# Fitting a nanobody to a secreted Nonomuraea protein

A tryptophan near the end of the chain is the most distinctive residue in this site on a secreted protein from Nonomuraea. It sits in a loop, beside a short stretch of strand and a second loop bearing a phenylalanine. The binder is a 115-residue nanobody.

Target, possibly one domain of the protein: MQTTWRRIQAGAAAVGAAAAITFGVPAEAQAAVGWLHFSGHDSVLDPPKGCHRMWAPEMTVVNNTDATVSFYGDVECFTNATAIIHSGKQGPVRKLTQSYLVWR

Starting nanobody: QVQLVESGGALVQPGGSLRLSCAASGFSISTADGRWYRQAPGKEREWVAGMLSIDSYISYEDSVKGRFTISRDDARNTVYLQMNSLKPEDTAVYYCNVGTSRSYWGQGTQVTVSS

Predicted structure:
């Protein structure tokens, strides 16, 4: 009986769907180190620095990474941030999130 | 009319300083996020510095840390980039980006660092 690879590929695909717009970091782009947890969504290990797309109404975020993360209502991280969760902190994001930025 | 205008770009020698201005009209920057990008010839646009309004968080690209300072003056409705200890590698067109509920871009200002 073959184990299904869908779960591994789905997790990687979800991470890979991030960021139509990045800070222009090359293919060897730095990643934050650690876990980024979103209530109601898959967690992200070692998120790449830059802008990531998601769709999340209100949520709680746990930032167990070494980077600051900010949250945005647009899909490009170019409006003003609606929330910021610093390294080692957690808190609510009370507005719709369509992107988040992992800072360098 | 809504507008962002960068100014302050010039030709300077290595080790020199410049202050770039990004003046907003038609909207307030008081709750806005400010960002600077630059683009050297033949290269992709890269982020230089960012400033969030929500908790005054500021961060810089590694190659400019300690030399560049982003700031704002709400009374003048302007975002600044103070650039010190300029190097030839800093030669680029510098773009201001300002985020409110919308995103605004300036047209850029040229900085050239050469002897």
């Amino acid at each position: 009986m073959q184990t299904t690879w869908r779960r591994i590929q789905a997790g990687a695909a979800a991470v890979g769907a991030a960021a139509a717009i990045t800070f222009g970091v090359p293919a060897e782009a730095q990643a934050a180190v650690g876990w980024l947890h979103f209530s109601g969504h898959d967690s992200v290990l070692d998120p790449p620095k830059g802008c990531h797309r998601m769709w999340a109404p209100e949520m709680t975020v746990v930032n167990n990474t070494d980077a600051t993360v900010s949250f945005y209502g647009d899909v490009e991280c170019f409006t003003n941030a609606t929330a910021i969760i610093h390294s080692g902190k957690q808190g609510p994001v009370r507005k719709l999130t369509q992107s988040y930025l992992v800072w360098r | 009319q809504v507008q962002l205008v960068e100014s302050g770009g010039a030709l300077v020698q290595p080790g020199g300083s410049l202050r770039l201005s990004c003046a907003a009209s038609g909207f307030s920057i008081s709750t806005a996020d400010g960002r600077w990008y630059r683009q050297a010839p033949g290269k992709e646009r890269e982020w230089v510095a960012g400033m969030l309004s929500i908790d005054s968080y500021i961060s810089y690209e590694d190659s400019v840390k300690g030399r560049f300072t982003i700031s704002r003056d709400d009374a003048r409705n302007t975002v600044y980039l103070q650039m010190n200890s300029l190097k030839p590698e800093d030669t680029a067109v510098y773009y201001c980006n300002v985020g409110t509920s919308r995103s605004y871009w300036g047209q850029g200002t040229q900085v050239t660092v050469s002897s």

Numbering is sequential along each chain, not by an antibody scheme. All structures and outcomes here are computed predictions about the interface, not measurements.

At the start, the nanobody's CDR2 loop lies against the target's Trp103 and residues 81 to 86, while CDR1 and CDR3 hydrogen-bond to target residues 77 to 81. Each step mutates the best design so far, called the template. Mutations always refer to the nanobody.

1. I54L and Y57F, both in CDR2, make the nanobody more likely to bind, by the model. Leu54 keeps isoleucine's contacts with the target's Thr82, Ala83 and Ile84 and adds Ala81, which the binder's Leu52 gives up. Phe57, lacking tyrosine's hydroxyl, leaves target Ile84 but still rests on Thr68, His86 and Trp103. Leucine may fit the strand better, though the two effects cannot be separated. Both mutations enter the template.

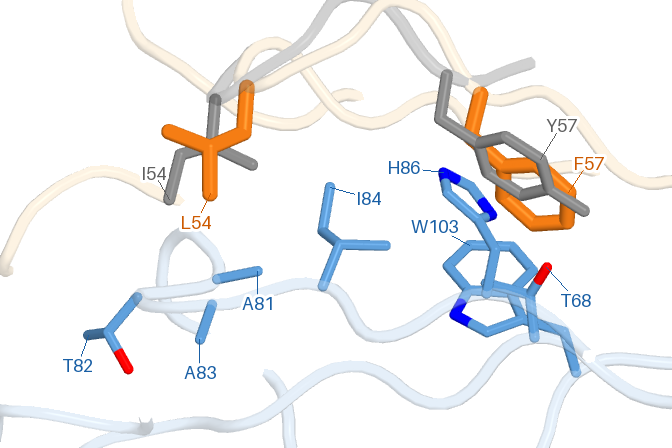
I54L and Y57F near target Thr68, Ala81 to Ile84, His86 and Trp103, with old side chains gray, new ones orange and target residues blue. Only one of the repeated predictions is pictured each time, with dashes for its possible hydrogen bonds; the description keeps to bonds found in a majority of the models.

2. With F57V, predicted binding becomes much less likely. Valine still touches the target's Thr68 and Trp103 but loses His86. A short, branched side chain probably cannot span the surface that a flat ring covers, so the template keeps Phe57.

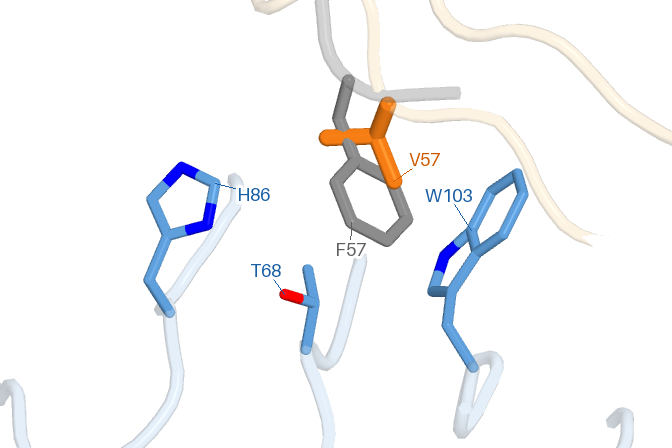
F57V with target Thr68, His86 and Trp103.

3. L54N lowers the modelled likelihood of binding. Leucine lies along the target from Ala81 to Ile84, whereas asparagine finds no lasting contact. The two are similar in size, which suggests that this largely nonpolar patch prefers hydrocarbon to an amide. Leu54 stays.

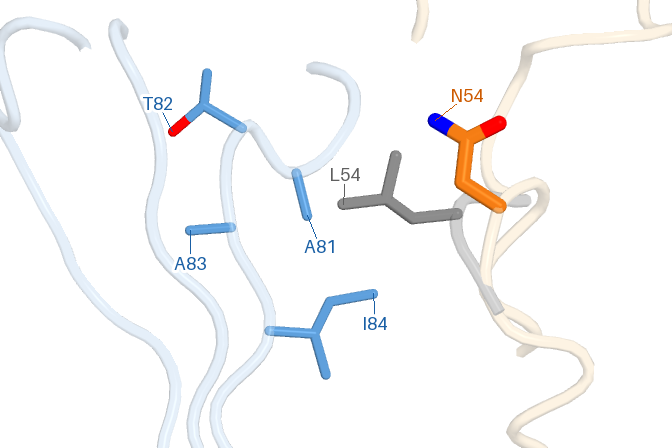
L54N beside target Ala81 to Ile84.

4. G50T, in CDR2, gives a design that the model finds more likely to bind. Glycine only grazes the target's Trp103, while threonine packs against it, plausibly filling a gap beside the ring. The gain comes despite two lost contacts: the hydrogen bond from binder Arg35 to the backbone of target Cys77, and binder Asp55's packing against target Ile84. Thr50 joins the template.

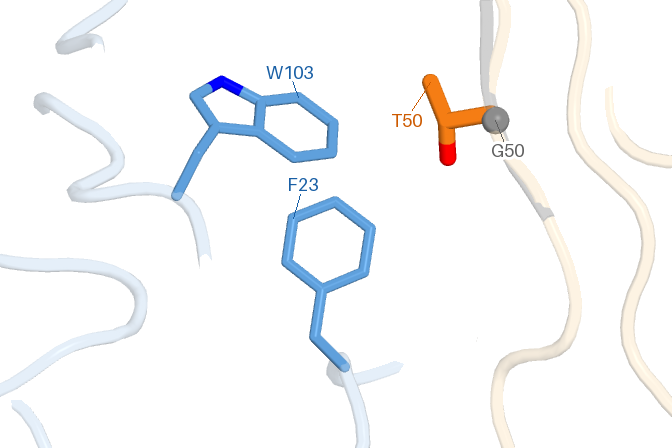
G50T with target Phe23 and Trp103, the old binder laid onto the new pose.

5. D33E in CDR1 and L52I in CDR2 leave the nanobody far less likely to bind, by the model. Glu33 keeps aspartate's contacts with target Asn80 and Ala81 and adds packing and a hydrogen bond with Tyr72. Ile52 adds target Ala81 to leucine's Ile84 and Trp103. These gains do not explain the drop, although the binder's Phe57 does lose target His86, as happens in step 2. Neither mutation is kept.

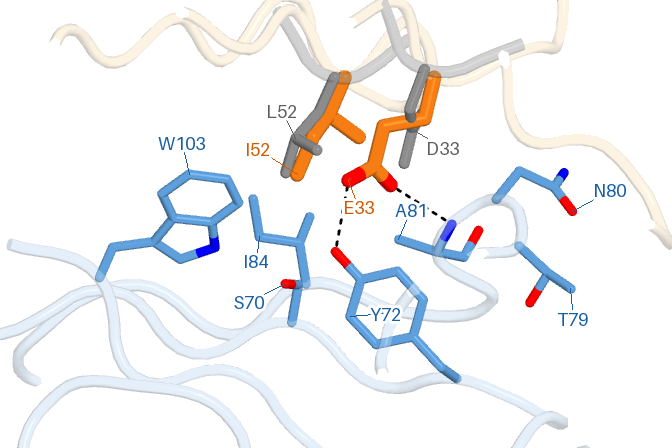
D33E and L52I among target Tyr72, Asn80, Ala81, Ile84 and Trp103.

6. Pairing R35I in CDR1 with L52M makes predicted binding much less likely, and the model cannot place the variant reliably. In the template, Arg35 lies against target Phe78 and hydrogen-bonds to the backbone of Phe78 and Thr79, bonds an isoleucine side chain cannot make. That is a plausible cause, but methionine may also disturb Leu52's fit against target Ile84 and Trp103. The template stands.

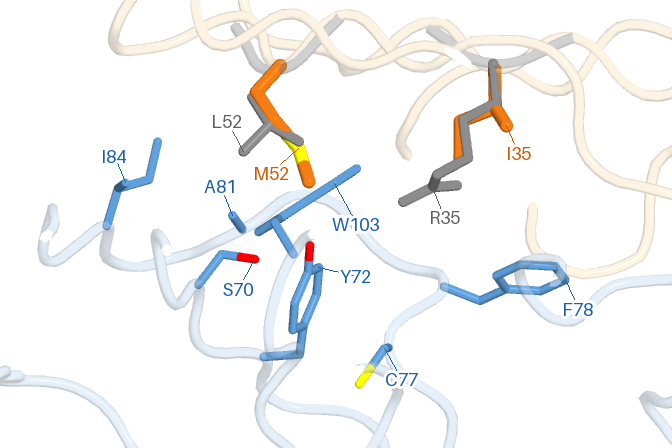
R35I and L52M laid onto the earlier pose, near target Phe78, Ile84 and Trp103.

7. For D33E with F57L, the computed chance of binding falls steeply, and no trustworthy pose emerges. Leucine removes the ring that meets target Thr68, His86 and Trp103. Glutamate lengthens a side chain that already reaches the backbone of target Ala81. Either could be responsible, and both are dropped.

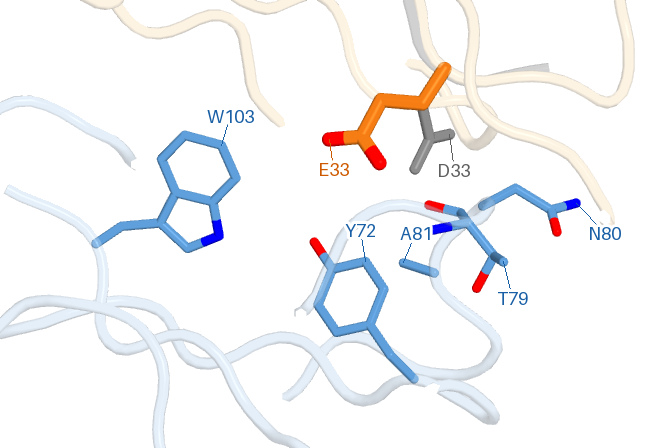
D33E laid onto the earlier pose, near target Tyr72, Asn80 and Ala81.

8. T31N in CDR1, with G99A and R102K in CDR3, leaves the nanobody about as likely to bind in the model. Residue 31 holds target Asn80 through a backbone hydrogen bond that survives the swap. Ala99 packs against target Thr79, which glycine only brushes, and Lys102 remains as peripheral as arginine. With no net gain, the template is unchanged.

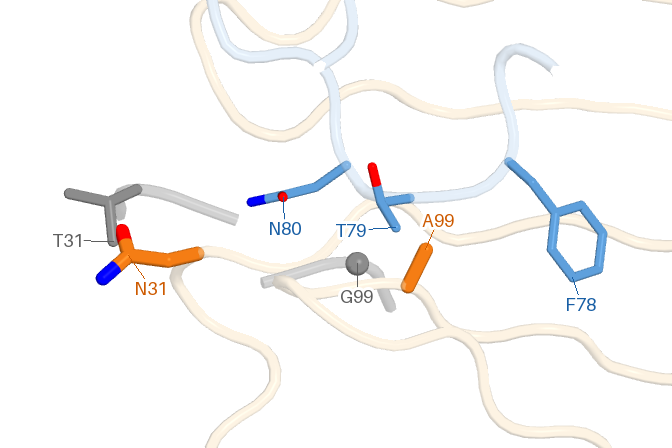
G99A and T31N beside target Phe78, Thr79 and Asn80.

9. The model rates L54M with F57D far less likely to bind and offers no dependable complex. Aspartate puts a small, charged group where a ring covers target Thr68, His86 and Trp103, probably a poor trade. Methionine is a milder replacement for leucine against the target strand, but its own effect is unknown. Both are discarded.

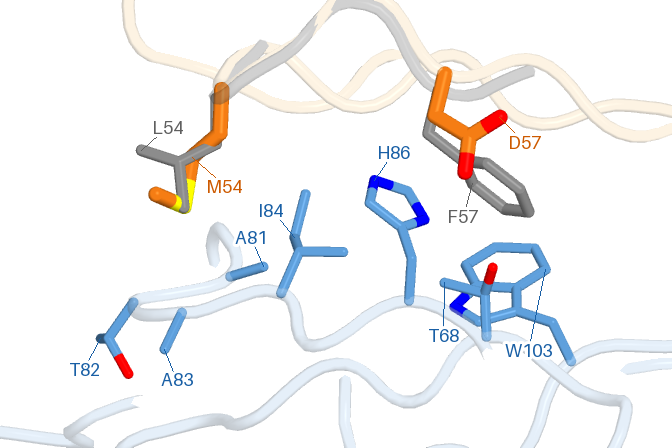
L54M and F57D laid onto the earlier pose, with target Thr68, Ala81 to Ile84, His86 and Trp103.

10. S56G in CDR2, together with G99A and T100D in CDR3, raises the predicted likelihood of binding. Ala99 again packs against target Thr79, and Asp100 keeps threonine's backbone-to-backbone bond with target Asn80. Elsewhere, binder Leu52 regains target Ala81, and binder Trp105 leaves target Phe78. Residue 56 has no stable target contact in either form, though glycine might help CDR2 turn. No one mutation can take the credit, and all three go into the template.

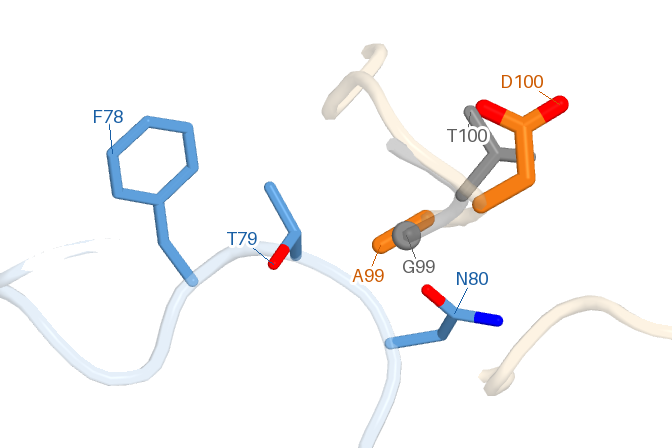
G99A and T100D beside target Phe78, Thr79 and Asn80.

11. After L54Y and D55E in CDR2, binding is much less likely, by the model. Tyr54 touches target Thr82 to Ile84 but misses Ala81, while Glu55 keeps the hydrogen bond to His86 and adds Ile84. The binder shifts: its Leu52 loses target Ile84, and its Phe57 trades His86 for Ile84. The larger side chains may be pushing CDR2 out of place. Neither is carried forward.

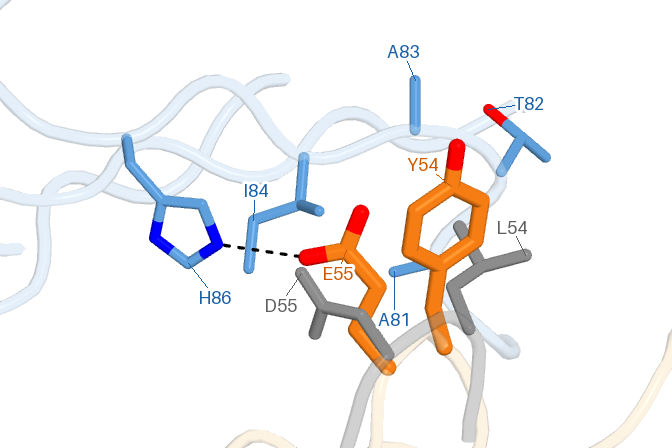
L54Y and D55E with target Ala81 to Ile84 and His86.

12. R35M, D55N and D100T together sharply reduce the modelled chance of binding, leaving the pose uncertain. Methionine cannot reproduce arginine's hydrogen bonds to the backbone of target Phe78 and Thr79. Asparagine removes the charge beside target His86, while threonine is already known to allow the backbone bond to Asn80. Losing Arg35 is a reasonable suspect, as in step 6, but is not isolated. The template holds.

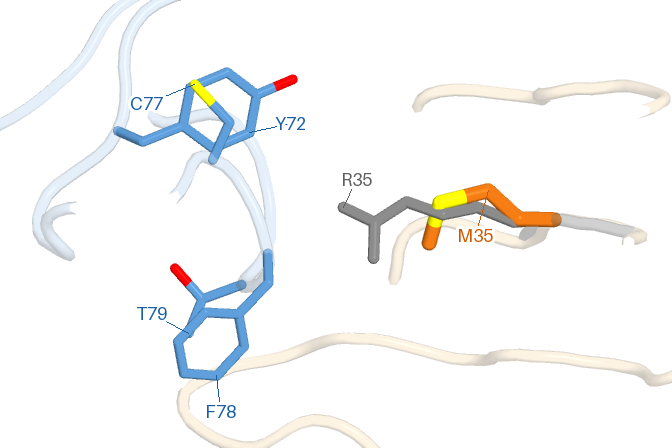
R35M laid onto the earlier pose, near target Tyr72 and Cys77 to Thr79.

13. Restoring two starting residues with F57Y and D100T makes little difference to how likely binding is predicted to be. Tyr57 covers the same target residues as phenylalanine, Thr68, His86 and Trp103, and Thr100 keeps the backbone bond to Asn80. Position 57 seems to need a ring, with the hydroxyl optional. The template retains Phe57 and Asp100.

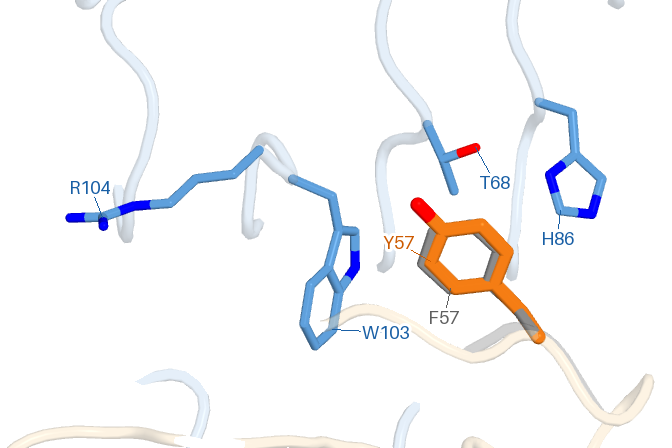
F57Y with target Thr68, His86, Trp103 and Arg104.

14. Restoring two others, with T50G and L54I, yields a design far less likely to bind, by the model. Gly50 loses the contact with target Trp103, and Ile54 no longer reaches Ala81. Binder Asp55 and Phe57 pick up target Ile84, evidently without compensating. This agrees with the benefit of Thr50 in step 4, though isoleucine's share of the loss is unclear. Thr50 and Leu54 remain.

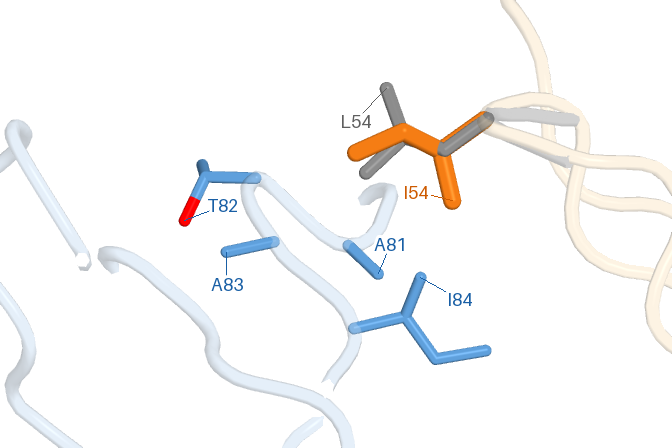
L54I beside target Ala81 to Ile84, the old binder laid onto the new pose.

15. L54H with A99N is predicted to be much less likely to bind, with no reliable placement on the target. Histidine brings a polar ring to the patch from target Ala81 to Ile84, where polar asparagine also fares poorly. Asn99 may additionally crowd target Thr79, which alanine meets with just a methyl group. Both are set aside.

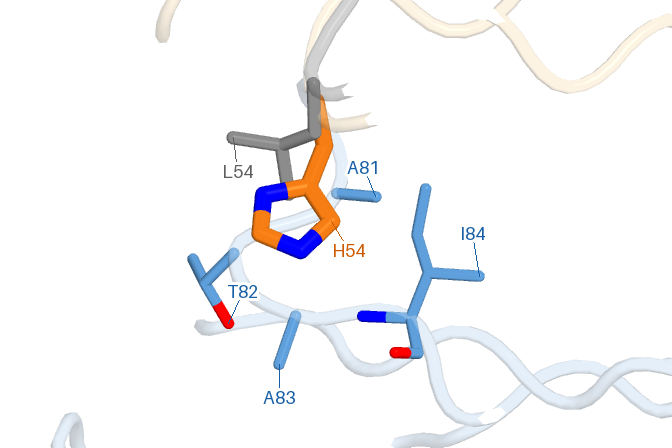
L54H laid onto the earlier pose, beside target Ala81 to Ile84.

16. The computed likelihood of binding hardly moves with T31K, S59E and S101R, one in each CDR. The pose shifts, and Lys31 only skims target Asn80, without the earlier backbone bond. Glu59 packs against target Trp103 as serine does, and Arg101 stays at the fringe of Thr79 and Asn80. These positions appear to tolerate long, charged side chains, but the template does not take them.

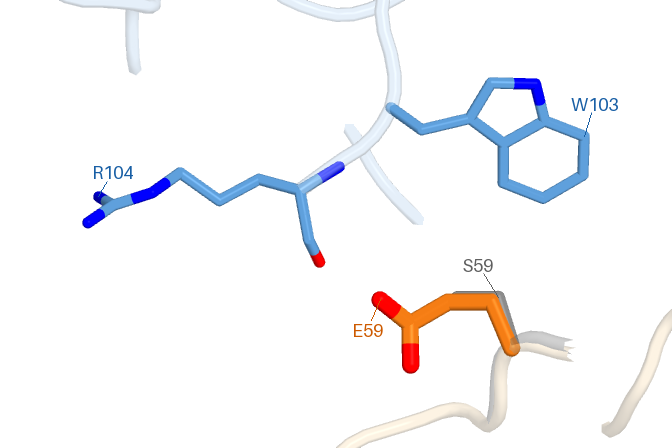
S59E with target Trp103 and Arg104, the old binder laid onto the new pose.

17. T31N alone leaves the nanobody about as likely to bind, by the model. The hydrogen bond to target Asn80 persists, as expected for one that uses the backbone. The template keeps Thr31.

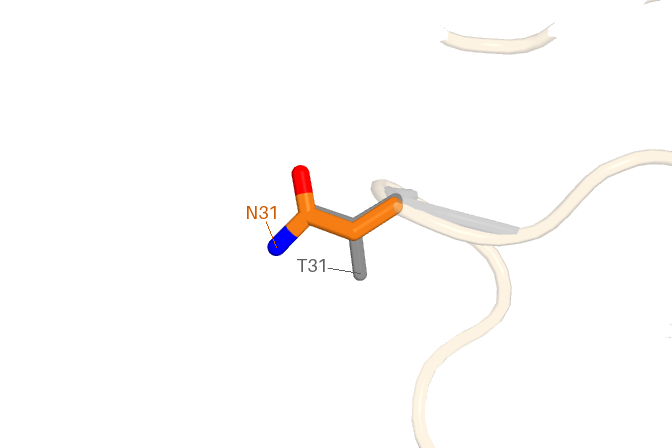
T31N, the old binder laid onto the new pose, with no target residue close enough to draw.

The best design is the template from step 10, carrying G50T, I54L, S56G, Y57F, G99A and T100D. The model finds it far more likely to bind than the starting nanobody and is confident in its interface, which includes a salt bridge from framework Asp62 to target Arg104.

Final nanobody: QVQLVESGGALVQPGGSLRLSCAASGFSISTADGRWYRQAPGKEREWVATMLSLDGFISYEDSVKGRFTISRDDARNTVYLQMNSLKPEDTAVYYCNVADSRSYWGQGTQVTVSS

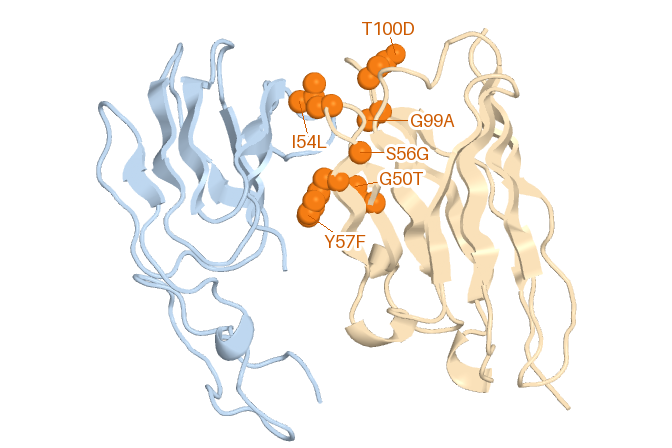
The final complex, target pale blue and binder pale orange, with side chains that differ from the start as orange spheres.

## What this target wants

The predictions favor close packing around the target's Trp103 and neighboring strand. On the binder, that means an aromatic ring at 57, either phenylalanine or tyrosine, threonine rather than glycine at 50, and leucine at 54. Trp47, Leu52 and Ser59 complete the packing against the tryptophan, and Asp55 hydrogen-bonds to target His86.

Along target residues 78 to 81, the predictions favor keeping the backbone hydrogen bonds, especially those from binder Arg35 and Asp33, though neither is ever changed alone. Binder residues 100 and 103 add further bonds, and a small residue at 99 sits beside target Thr79. Positions 31, 59 and 100 to 102 accept the alternatives tried.

The clearest things to avoid are valine at 57 and asparagine at 54. Other non-aromatic residues at 57, rings at 54, glutamate at 33 and nonpolar replacements for Arg35 are also suspect, on evidence from combined mutations only.